User: What is the target, and where does the binder sit on it?

Model: It is a Death on curing protein from Pirellulales, possibly just one domain of it. The binder, a nanobody, is modelled against a mostly helical face bordered by a short strand. Structures and binding outcomes here all come from computational prediction, with nothing measured.

User: Here is the target: MSLRHRLSSLAEQDVAQIVEYLAKANLDAALAFIDQLSERFRLLEAYPESGERYSDPQRGLRRTSLDNYVVIYQTLDDAILIVRVVHGARDLHELL

And the starting nanobody: EVQLVESGGGLVQAGGSLRLSCAASGSRLQVGDHRWYRQAPGKQRELVASIFYGMSQVYVDSVKGRFTISRDNAENTLYLQMNSLKPEDTAVYYCWDYTKPKQLPRYWGQGTQVTVSS

Modelled complex:
């Protein structure tokens, strides 16, 4: 059984805000972000351990960079949970 | 291998409405990125609308407020509700389903013709 990804409600809000921000400035930038993010999620389904591990073992969190953004995720028994999608300068502990 | 089948086009007077439908033959539409494009004669295919994970919708400026993209997961169908149609909306409309890396033209279907008379 292959893993599928799911977005947390906070990750869905993160993505919606980024898409809205990019689309106001440049429609093609918003579409490119959507394409890149979709491809990254599929990569995580195939290679769940490809992201960099955090030192918080109870959460099992990993991160992977996408341009100026960071995708925070964890591998569950039945899914890849996308926890957050944030700009790379933000402190992730404050957001989680 | 995935074929997209557009339907719902037709001839309509300016100010009228149409709802376009898109279904994938032989498989389900994937959760993710779904789009409608259109192409008028002698012009390049252009984006009309995109829906990302059922919640992030993007529209080209010329259709904002008039068109609504939606997806029905139970019916495995993508829709484009087109209201307040204008003659400049005349085009062949194509749906797009992101099940493979995009920019592969072989995933385009035949489209559905929309003709808006003045």
């Amino acid at each position: 059984m292959s893993l599928r990804h799911r977005l947390s409600s906070l990750a869905e809000q993160d993505v919606a805000q980024i898409v809205e921000y990019l689309a106001k400035a440049n429609l093609d930038a918003a579409l490119a972000f959507i394409d890149q993010l979709s491809e990254r999620f599929r990569l995580l389904e195939a290679y769940p351990e490809s992201g960099e591990r955090y030192s918080d073992p109870q959460r099992g969190l990993r991160r992977t960079s996408l341009d100026n953004y960071v995708v925070i995720y964890q591998t569950l028994d039945d899914a890849i949970l996308i926890v957050r999608v944030v700009h790379g300068a933000r402190d992730l502990h404050e957001l989680l | 291998e995935v074929q997209l089948v557009e339907s719902g086009g037709g001839l309509v007077q300016a100010g009228g409405s149409l709802r376009l439908s898109c279904a994938a033959s032989g498989s389900r539409l994937q959760v993710g990125d779904h789009r409608w494009y259109r192409q008028a004669p002698g012009k390049q295919r252009e984006l009309v609308a995109s829906i990302f994970y059922g919640m992030s919708q993007v529209y080209v400026d010329s259709v904002k407020g008039r068109f609504t993209i939606s997806r029905d997961n139970a019916e495995n169908t993508l829709y484009l509700q087109m209201n307040s149609l204008k003659p400049e909306d005349t085009a062949v409309y194509y749906c797009w389903d992101y099940t493979k890396p995009k920019q592969l033209p072989r995933y385009w279907g035949q489209g559905t013709q929309v003709t808006v008379s003045s």

Numbering runs sequentially along each chain, without an antibody scheme. What does Phe52Tyr in CDR2 do?

Model: It is predicted to bind worse than the starting design, our baseline. Phe52 rests against the target's Val15, Ile34 and Leu37, and the mutant has no reliable pose. This greasy patch probably cannot accommodate the added hydroxyl.

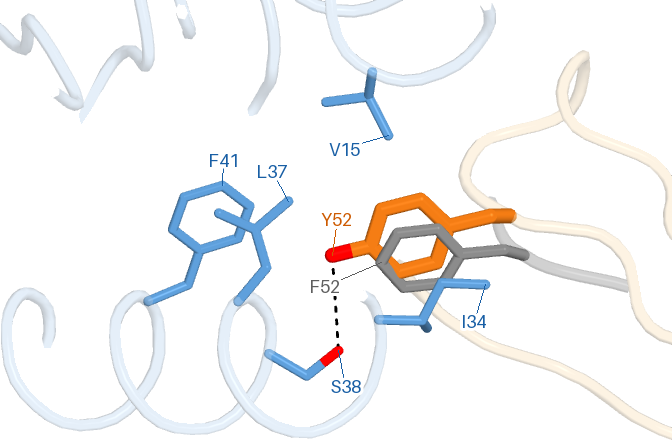
Phe52Tyr near target Val15, Ile34 and Leu37, with the old side chain gray, the new one orange and target residues blue. Only one of the repeated predictions is pictured each time, with dashes for its possible hydrogen bonds; the description keeps to bonds found in a majority of the models.

User: What about Gln30Leu in CDR1?

Model: Predicted binding is about the same, so the baseline stays. Neither side chain keeps a steady hold on the target, though binder Arg28 now lies near the like-charged target Arg4.

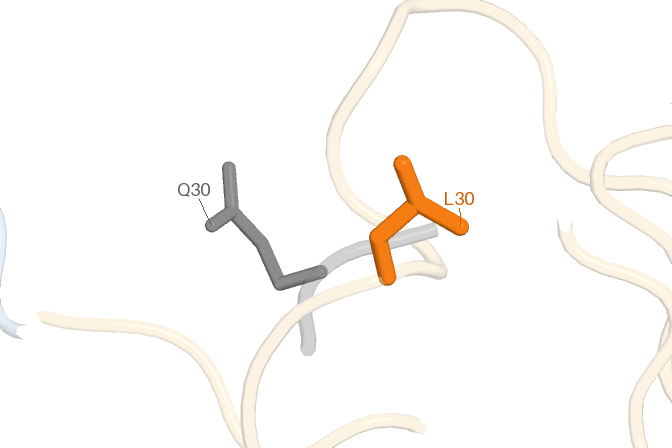
Gln30Leu, with the old binder overlaid on the new pose and no target residue close enough to draw.

User: And Gln103Gly in CDR3?

Model: It ranks about level with the baseline and is not kept. Position 103 makes no lasting target contact either way, so its side chain seems dispensable.

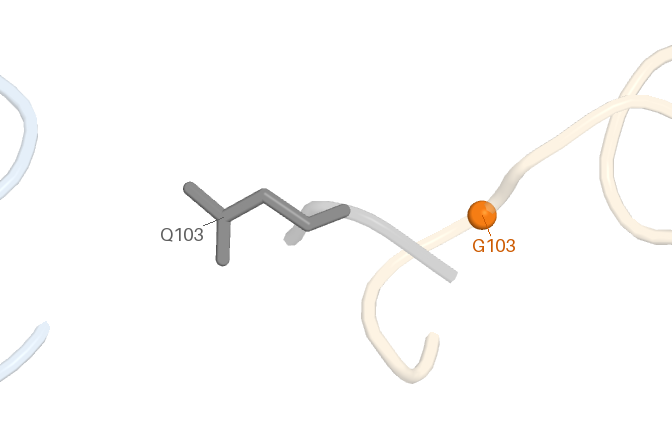
Gln103Gly, with the old binder overlaid on the new pose and no target residue within drawing range.

User: What if Asp33Tyr, Arg35His, Phe52Ile and Tyr53Glu come together?

Model: That mutant is predicted to bind far worse and cannot be placed with confidence. In the baseline, Asp33 touches target Ile34, and Arg35 forms a salt bridge with target Asp35. Phe52 covers the greasy patch, while Tyr53 hydrogen-bonds to target His5 and lies against Leu7 and Phe41. With all of these disturbed, no single change can be blamed.

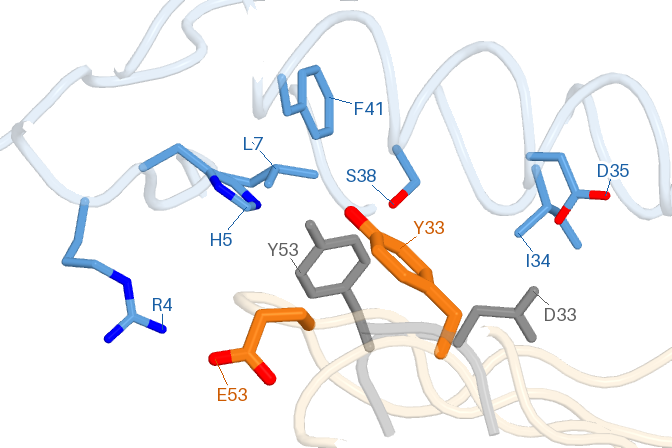
Tyr53Glu and Asp33Tyr near target His5, Leu7, Ile34, Asp35 and Phe41.

User: How does Arg35Tyr in CDR1 fare alone?

Model: Predicted affinity decreases sharply, and no dependable pose emerges. Tyrosine cannot replace the positive charge that pairs with target Asp35, which suggests that this salt bridge anchors the nanobody.

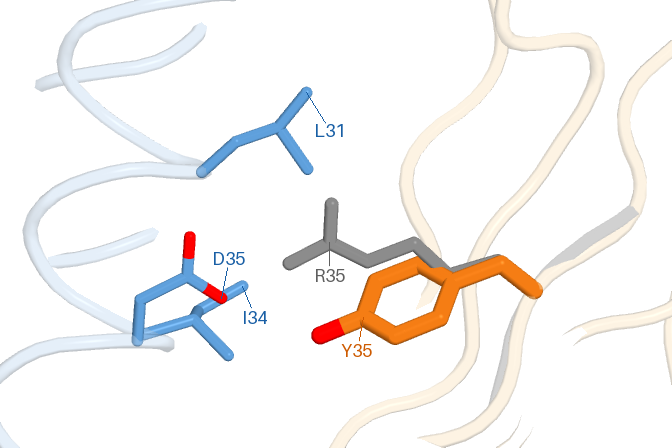
Arg35Tyr, overlaid on the earlier pose, beside target Leu31, Ile34 and Asp35.

User: What does Asp33Thr in CDR1 do?

Model: Predicted binding is essentially unchanged, and the baseline stands. Threonine keeps the contact with target Ile34, removes a negative charge near target Asp35 and hydrogen-bonds to Ser38. Binder Phe52 also reaches target Leu7. These look like gains, so the contacts don't explain the flat result.

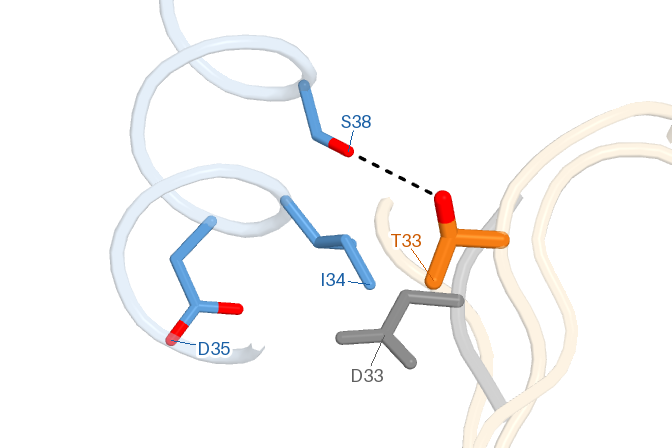
Asp33Thr beside target Ile34, Asp35 and Ser38.

User: And Asp33Glu, Phe52Tyr, Ser56Thr and Lys102Leu together?

Model: They are predicted to diminish binding greatly, leaving the pose uncertain. Glu33 retains the negative charge that sat near target Asp35. The other changes alter Ser56, which touches target Val19, remove Lys102, which grazes target Asp35, and repeat the tyrosine at 52. That tyrosine is a plausible contributor, given its result alone.

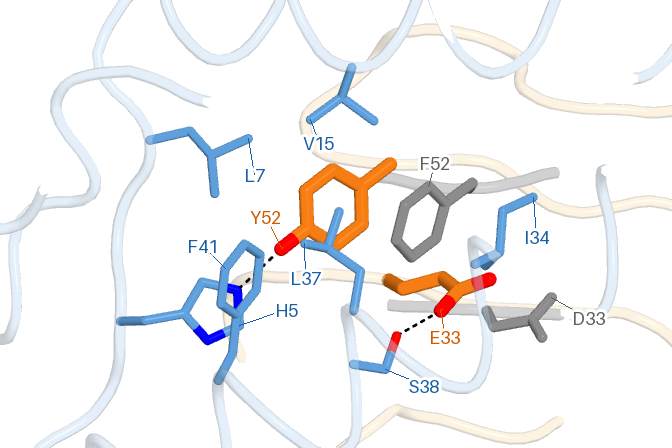
Phe52Tyr and Asp33Glu near target Val15, Ile34, Leu37 and Ser38.

User: What about Met55Phe, Ser56Ala, Val58Ile and Lys100Gly?

Model: This mutant is predicted to bind better and becomes the baseline. In CDR2, Met55 touched only target Glu12, whereas Phe55 also covers Leu7 and Val15. Ile58 extends valine's contact with target Leu27 to Val19, Ala30, Leu31 and Ile34. Ala56 stays on target Val19, and in CDR3 Gly100 brushes target Arg42, replacing a lysine with no steady contact. Fuller hydrophobic packing is a likely reason, though no change is tested separately.

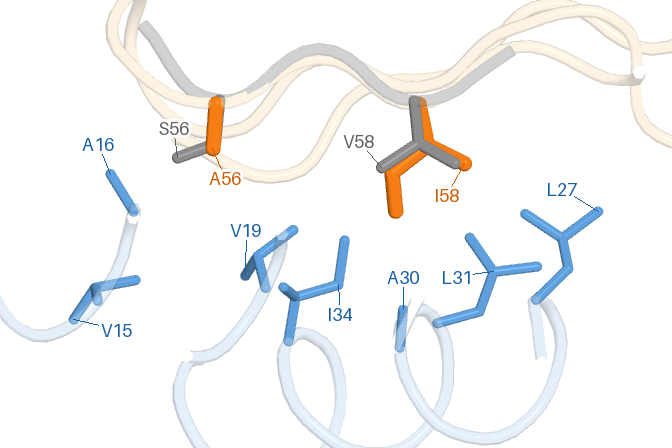
Val58Ile and Ser56Ala near target Val19, Leu27, Ala30, Leu31 and Ile34.

User: What happens with Ile58Trp?

Model: Predicted binding is much weaker. Of the hydrophobic residues that isoleucine nestles among, tryptophan keeps only target Leu27. Its broad, rigid ring is probably too large for the hollow.

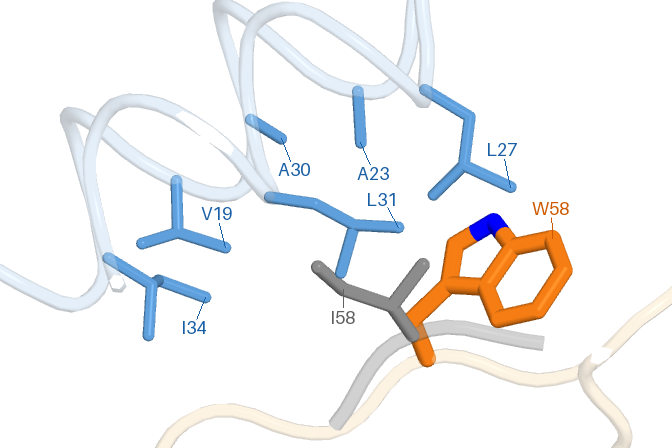
Ile58Trp near target Val19, Ala23, Leu27, Leu31 and Ile34.

User: And Ala56Trp?

Model: It ranks worse. Tryptophan trades target Val19 for Glu12, Val15 and Ala16. Meanwhile, binder Phe55 loses target Leu7 and Val15, and framework Leu47 loses target Leu27. The bulk appears to push its neighbours out of place.

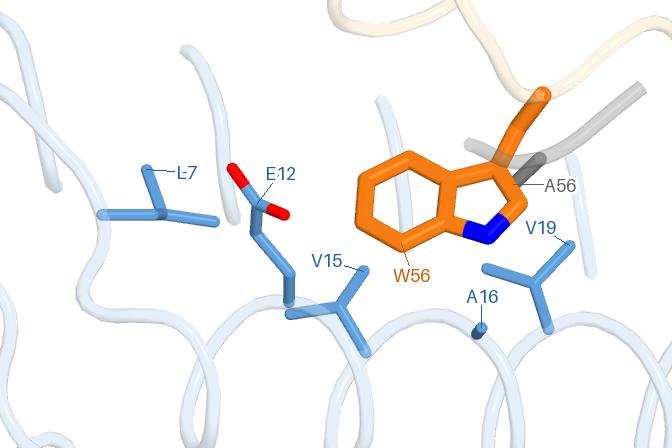
Ala56Trp near target Glu12, Val15, Ala16 and Val19.

User: How do Ser27Asn, Arg35Ser, Tyr53Thr and Tyr98Asn fare as a set?

Model: Predicted affinity decreases steeply, with no trustworthy pose. Ser27 has no steady contact to lose, but the other changes remove the bridge to target Asp35 and the rings that hydrogen-bond to target His5 and Glu39. Losing Arg35 may be enough, judging by Arg35Tyr.

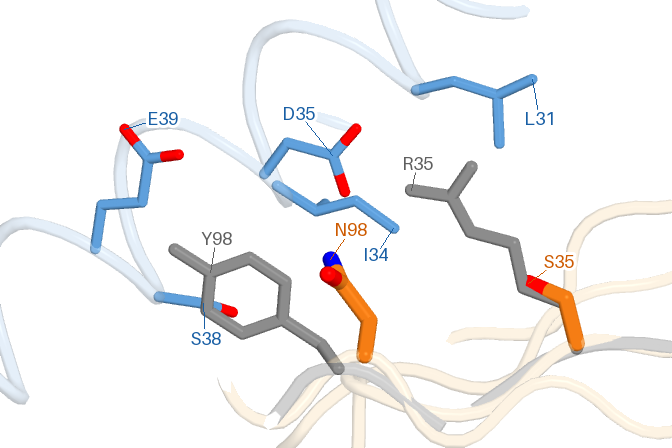
Tyr98Asn and Arg35Ser, overlaid on the earlier pose, near target Asp35, Ser38 and Glu39.

User: What about Asp33Ser?

Model: It is predicted to boost binding greatly and becomes the baseline. Aspartate pressed on target Ile34 close to the like-charged Asp35, while serine only skims these and Ser38. Binder Tyr98 shifts from target Ser38 to Asp35, and binder Arg28 meets target Arg4. Charge relief alone is an incomplete explanation, since threonine brought no gain on the starting design. Serine's smaller size may matter too.

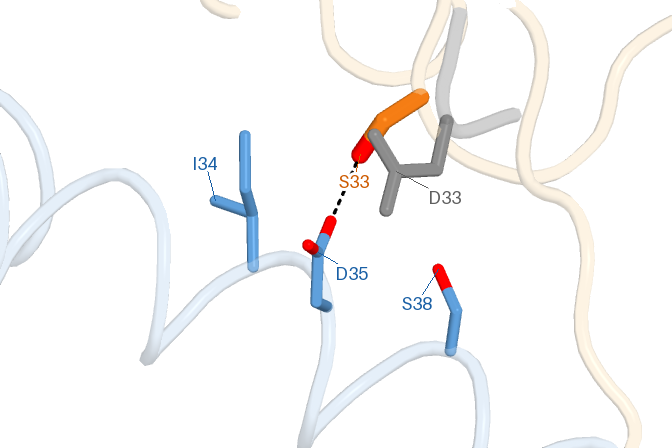
Asp33Ser beside target Ile34, Asp35 and Ser38.

User: What does Tyr98Leu in CDR3 do?

Model: It is predicted to bind worse. Tyrosine lies against target Asp35 and Glu39 and hydrogen-bonds to the latter. Leucine, shorter and without a polar tip, keeps only Asp35. The backbone hydrogen bond between binder Thr99 and target Arg42 also disappears.

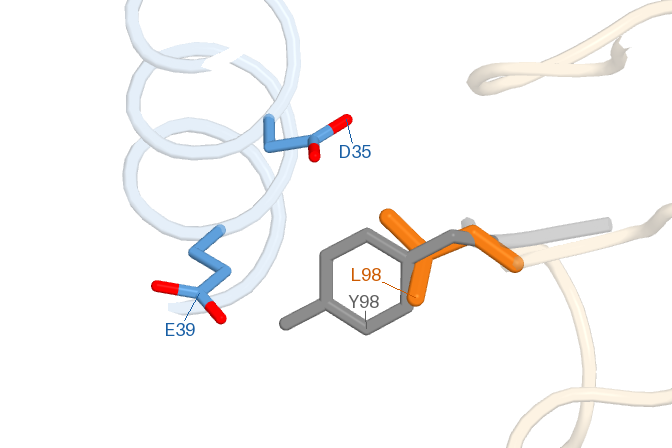
Tyr98Leu beside target Asp35 and Glu39.

User: And Tyr98Lys?

Model: Predicted binding is weaker. Lysine forms a salt bridge with target Asp35 but gives up Glu39, while binder Tyr53 loses target Phe41 and binder Arg28 leaves target Arg4. A complementary charge apparently cannot replace a ring spanning both acidic residues.

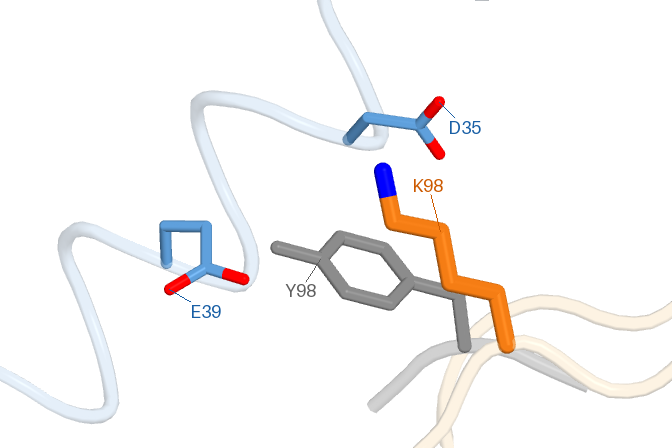
Tyr98Lys beside target Asp35 and Glu39.

User: What about Arg28Thr, Val31Ala, Tyr53Asp and Tyr98Leu together?

Model: The mutant ranks worse. Thr28 loses arginine's salt bridge to target Glu45, along with its closeness to the like-charged Arg4 and Arg42. Ala31 only grazes target His5, where valine packed. Asp53 still hydrogen-bonds to that histidine but leaves target Leu7 and Phe41, and Leu98 again lacks target Glu39. Only the leucine has been isolated, and it may account for the decline.

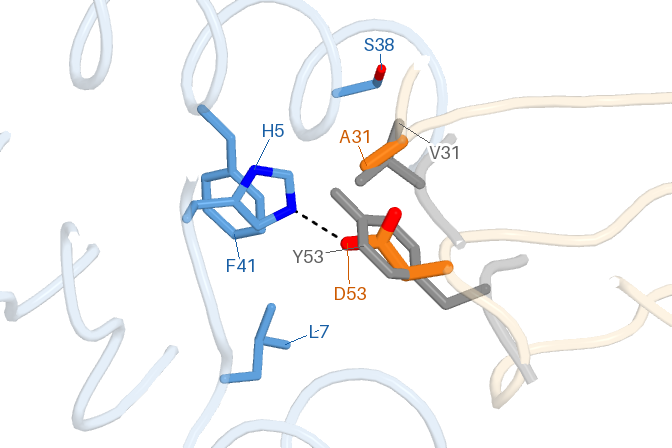
Tyr53Asp and Val31Ala near target His5, Leu7, Ser38 and Phe41.

User: And Gly32Leu, Tyr53Glu, Thr99Ala and Pro101Asp?

Model: Predicted affinity increases, making this the baseline. In CDR1, Gly32 hardly reached target Ser38, whereas leucine packs against His5, Ser38 and Arg42. Binder Leu29 now touches that arginine too, and Gln30 makes a backbone hydrogen bond to it. Glu53 keeps the bond to target His5 but gives up Leu7 and Phe41. Ala99 retains the backbone bond to target Arg42 while losing threonine's additional one, and Asp101 touches it more lightly than proline did. Closer CDR1 packing may outweigh the losses, but the credit belongs to the set.

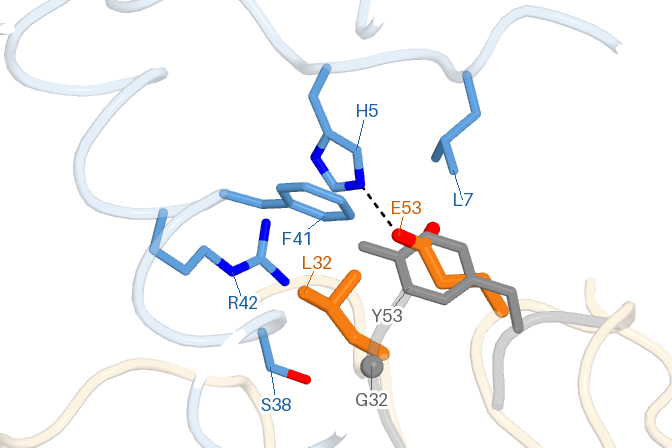
Tyr53Glu and Gly32Leu near target His5, Ser38, Phe41 and Arg42.

User: How about Ala56Val, Gly100Ser, Lys102Leu and Arg106Thr?

Model: Predicted binding is far weaker. Val56 sits more firmly on target Val15, Ala16 and Val19, and Ser100 hydrogen-bonds to target Arg42. However, binder Leu29, Leu32 and Ala99 lose their hold on that arginine. Lys102's contact with target Glu39 and Arg106's salt bridge to target Asp35 also vanish. Stripping positive charge from beside an acidic patch is a plausible cause, though not an isolated one.

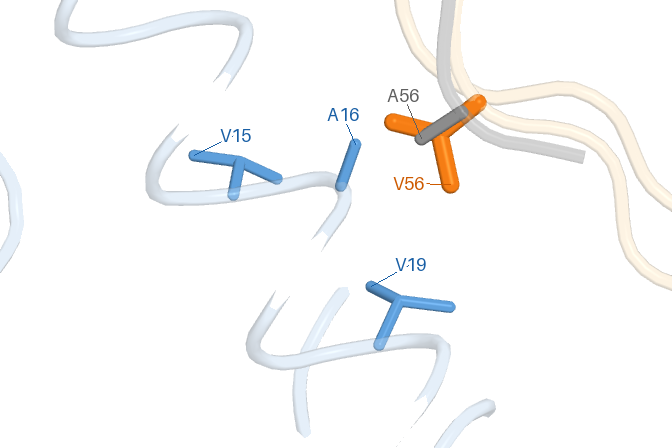
Ala56Val near target Val15, Ala16 and Val19.

User: What does Tyr98Leu do on the current baseline?

Model: Here it is predicted to bind far worse. Leucine again keeps target Asp35 and loses Glu39. Binder Leu32 gains target Phe41, but it, Leu29 and Ala99 all let go of target Arg42. Tyr98 may therefore help position the surrounding loops.

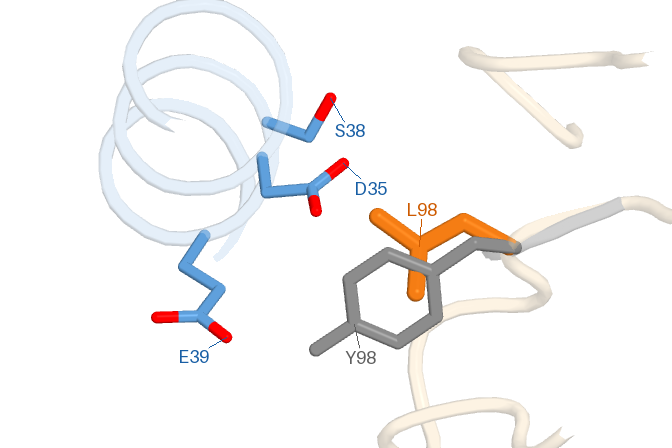
Tyr98Leu near target Asp35, Ser38 and Glu39.

User: Which design is best overall?

Model: The one carrying Gly32Leu, Asp33Ser, Tyr53Glu, Met55Phe, Ser56Ala, Val58Ile, Thr99Ala, Lys100Gly and Pro101Asp. It is predicted to bind far better than the start, with a confidently modelled interface.

Its sequence is: EVQLVESGGGLVQAGGSLRLSCAASGSRLQVLSHRWYRQAPGKQRELVASIFEGFAQIYVDSVKGRFTISRDNAENTLYLQMNSLKPEDTAVYYCWDYAGDKQLPRYWGQGTQVTVSS

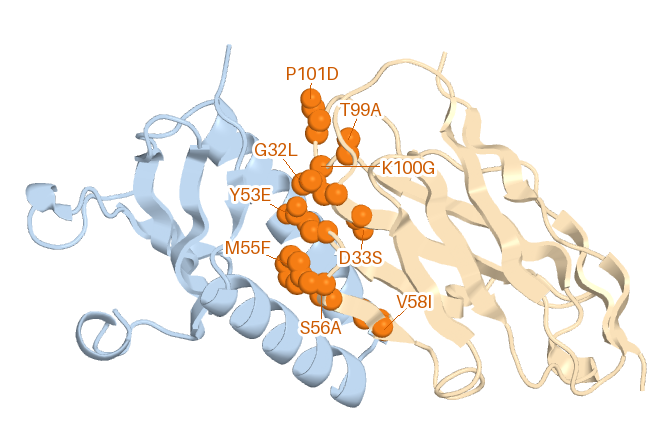
The final complex, with the target pale blue, the binder pale orange and side chains that differ from the start as orange spheres.

User: So what does this target want from a binder?

Model: On the target's hydrophobic stretch, from Leu7 and Val15 to Leu37, the predictions favor nonpolar side chains that fit: binder Phe52, Phe55 and Ile58, supported by Leu47 and a small residue at 56.

At the target's acidic Asp35 and Glu39, they favor binder Arg35, Tyr98 with its ring and hydroxyl, and a small, neutral serine at 33. Lys102 and Arg106 probably help, though they were only changed in groups.

Around target His5 and Arg42, the best design uses packing from binder Leu29 and Leu32, a hydrogen-bonding side chain at 53, and backbone bonds from positions 30 and 99.

The predictions argue against tyrosine at binder position 52, tryptophan at 56 or 58, an acid at 33, and replacing Arg35 or Tyr98.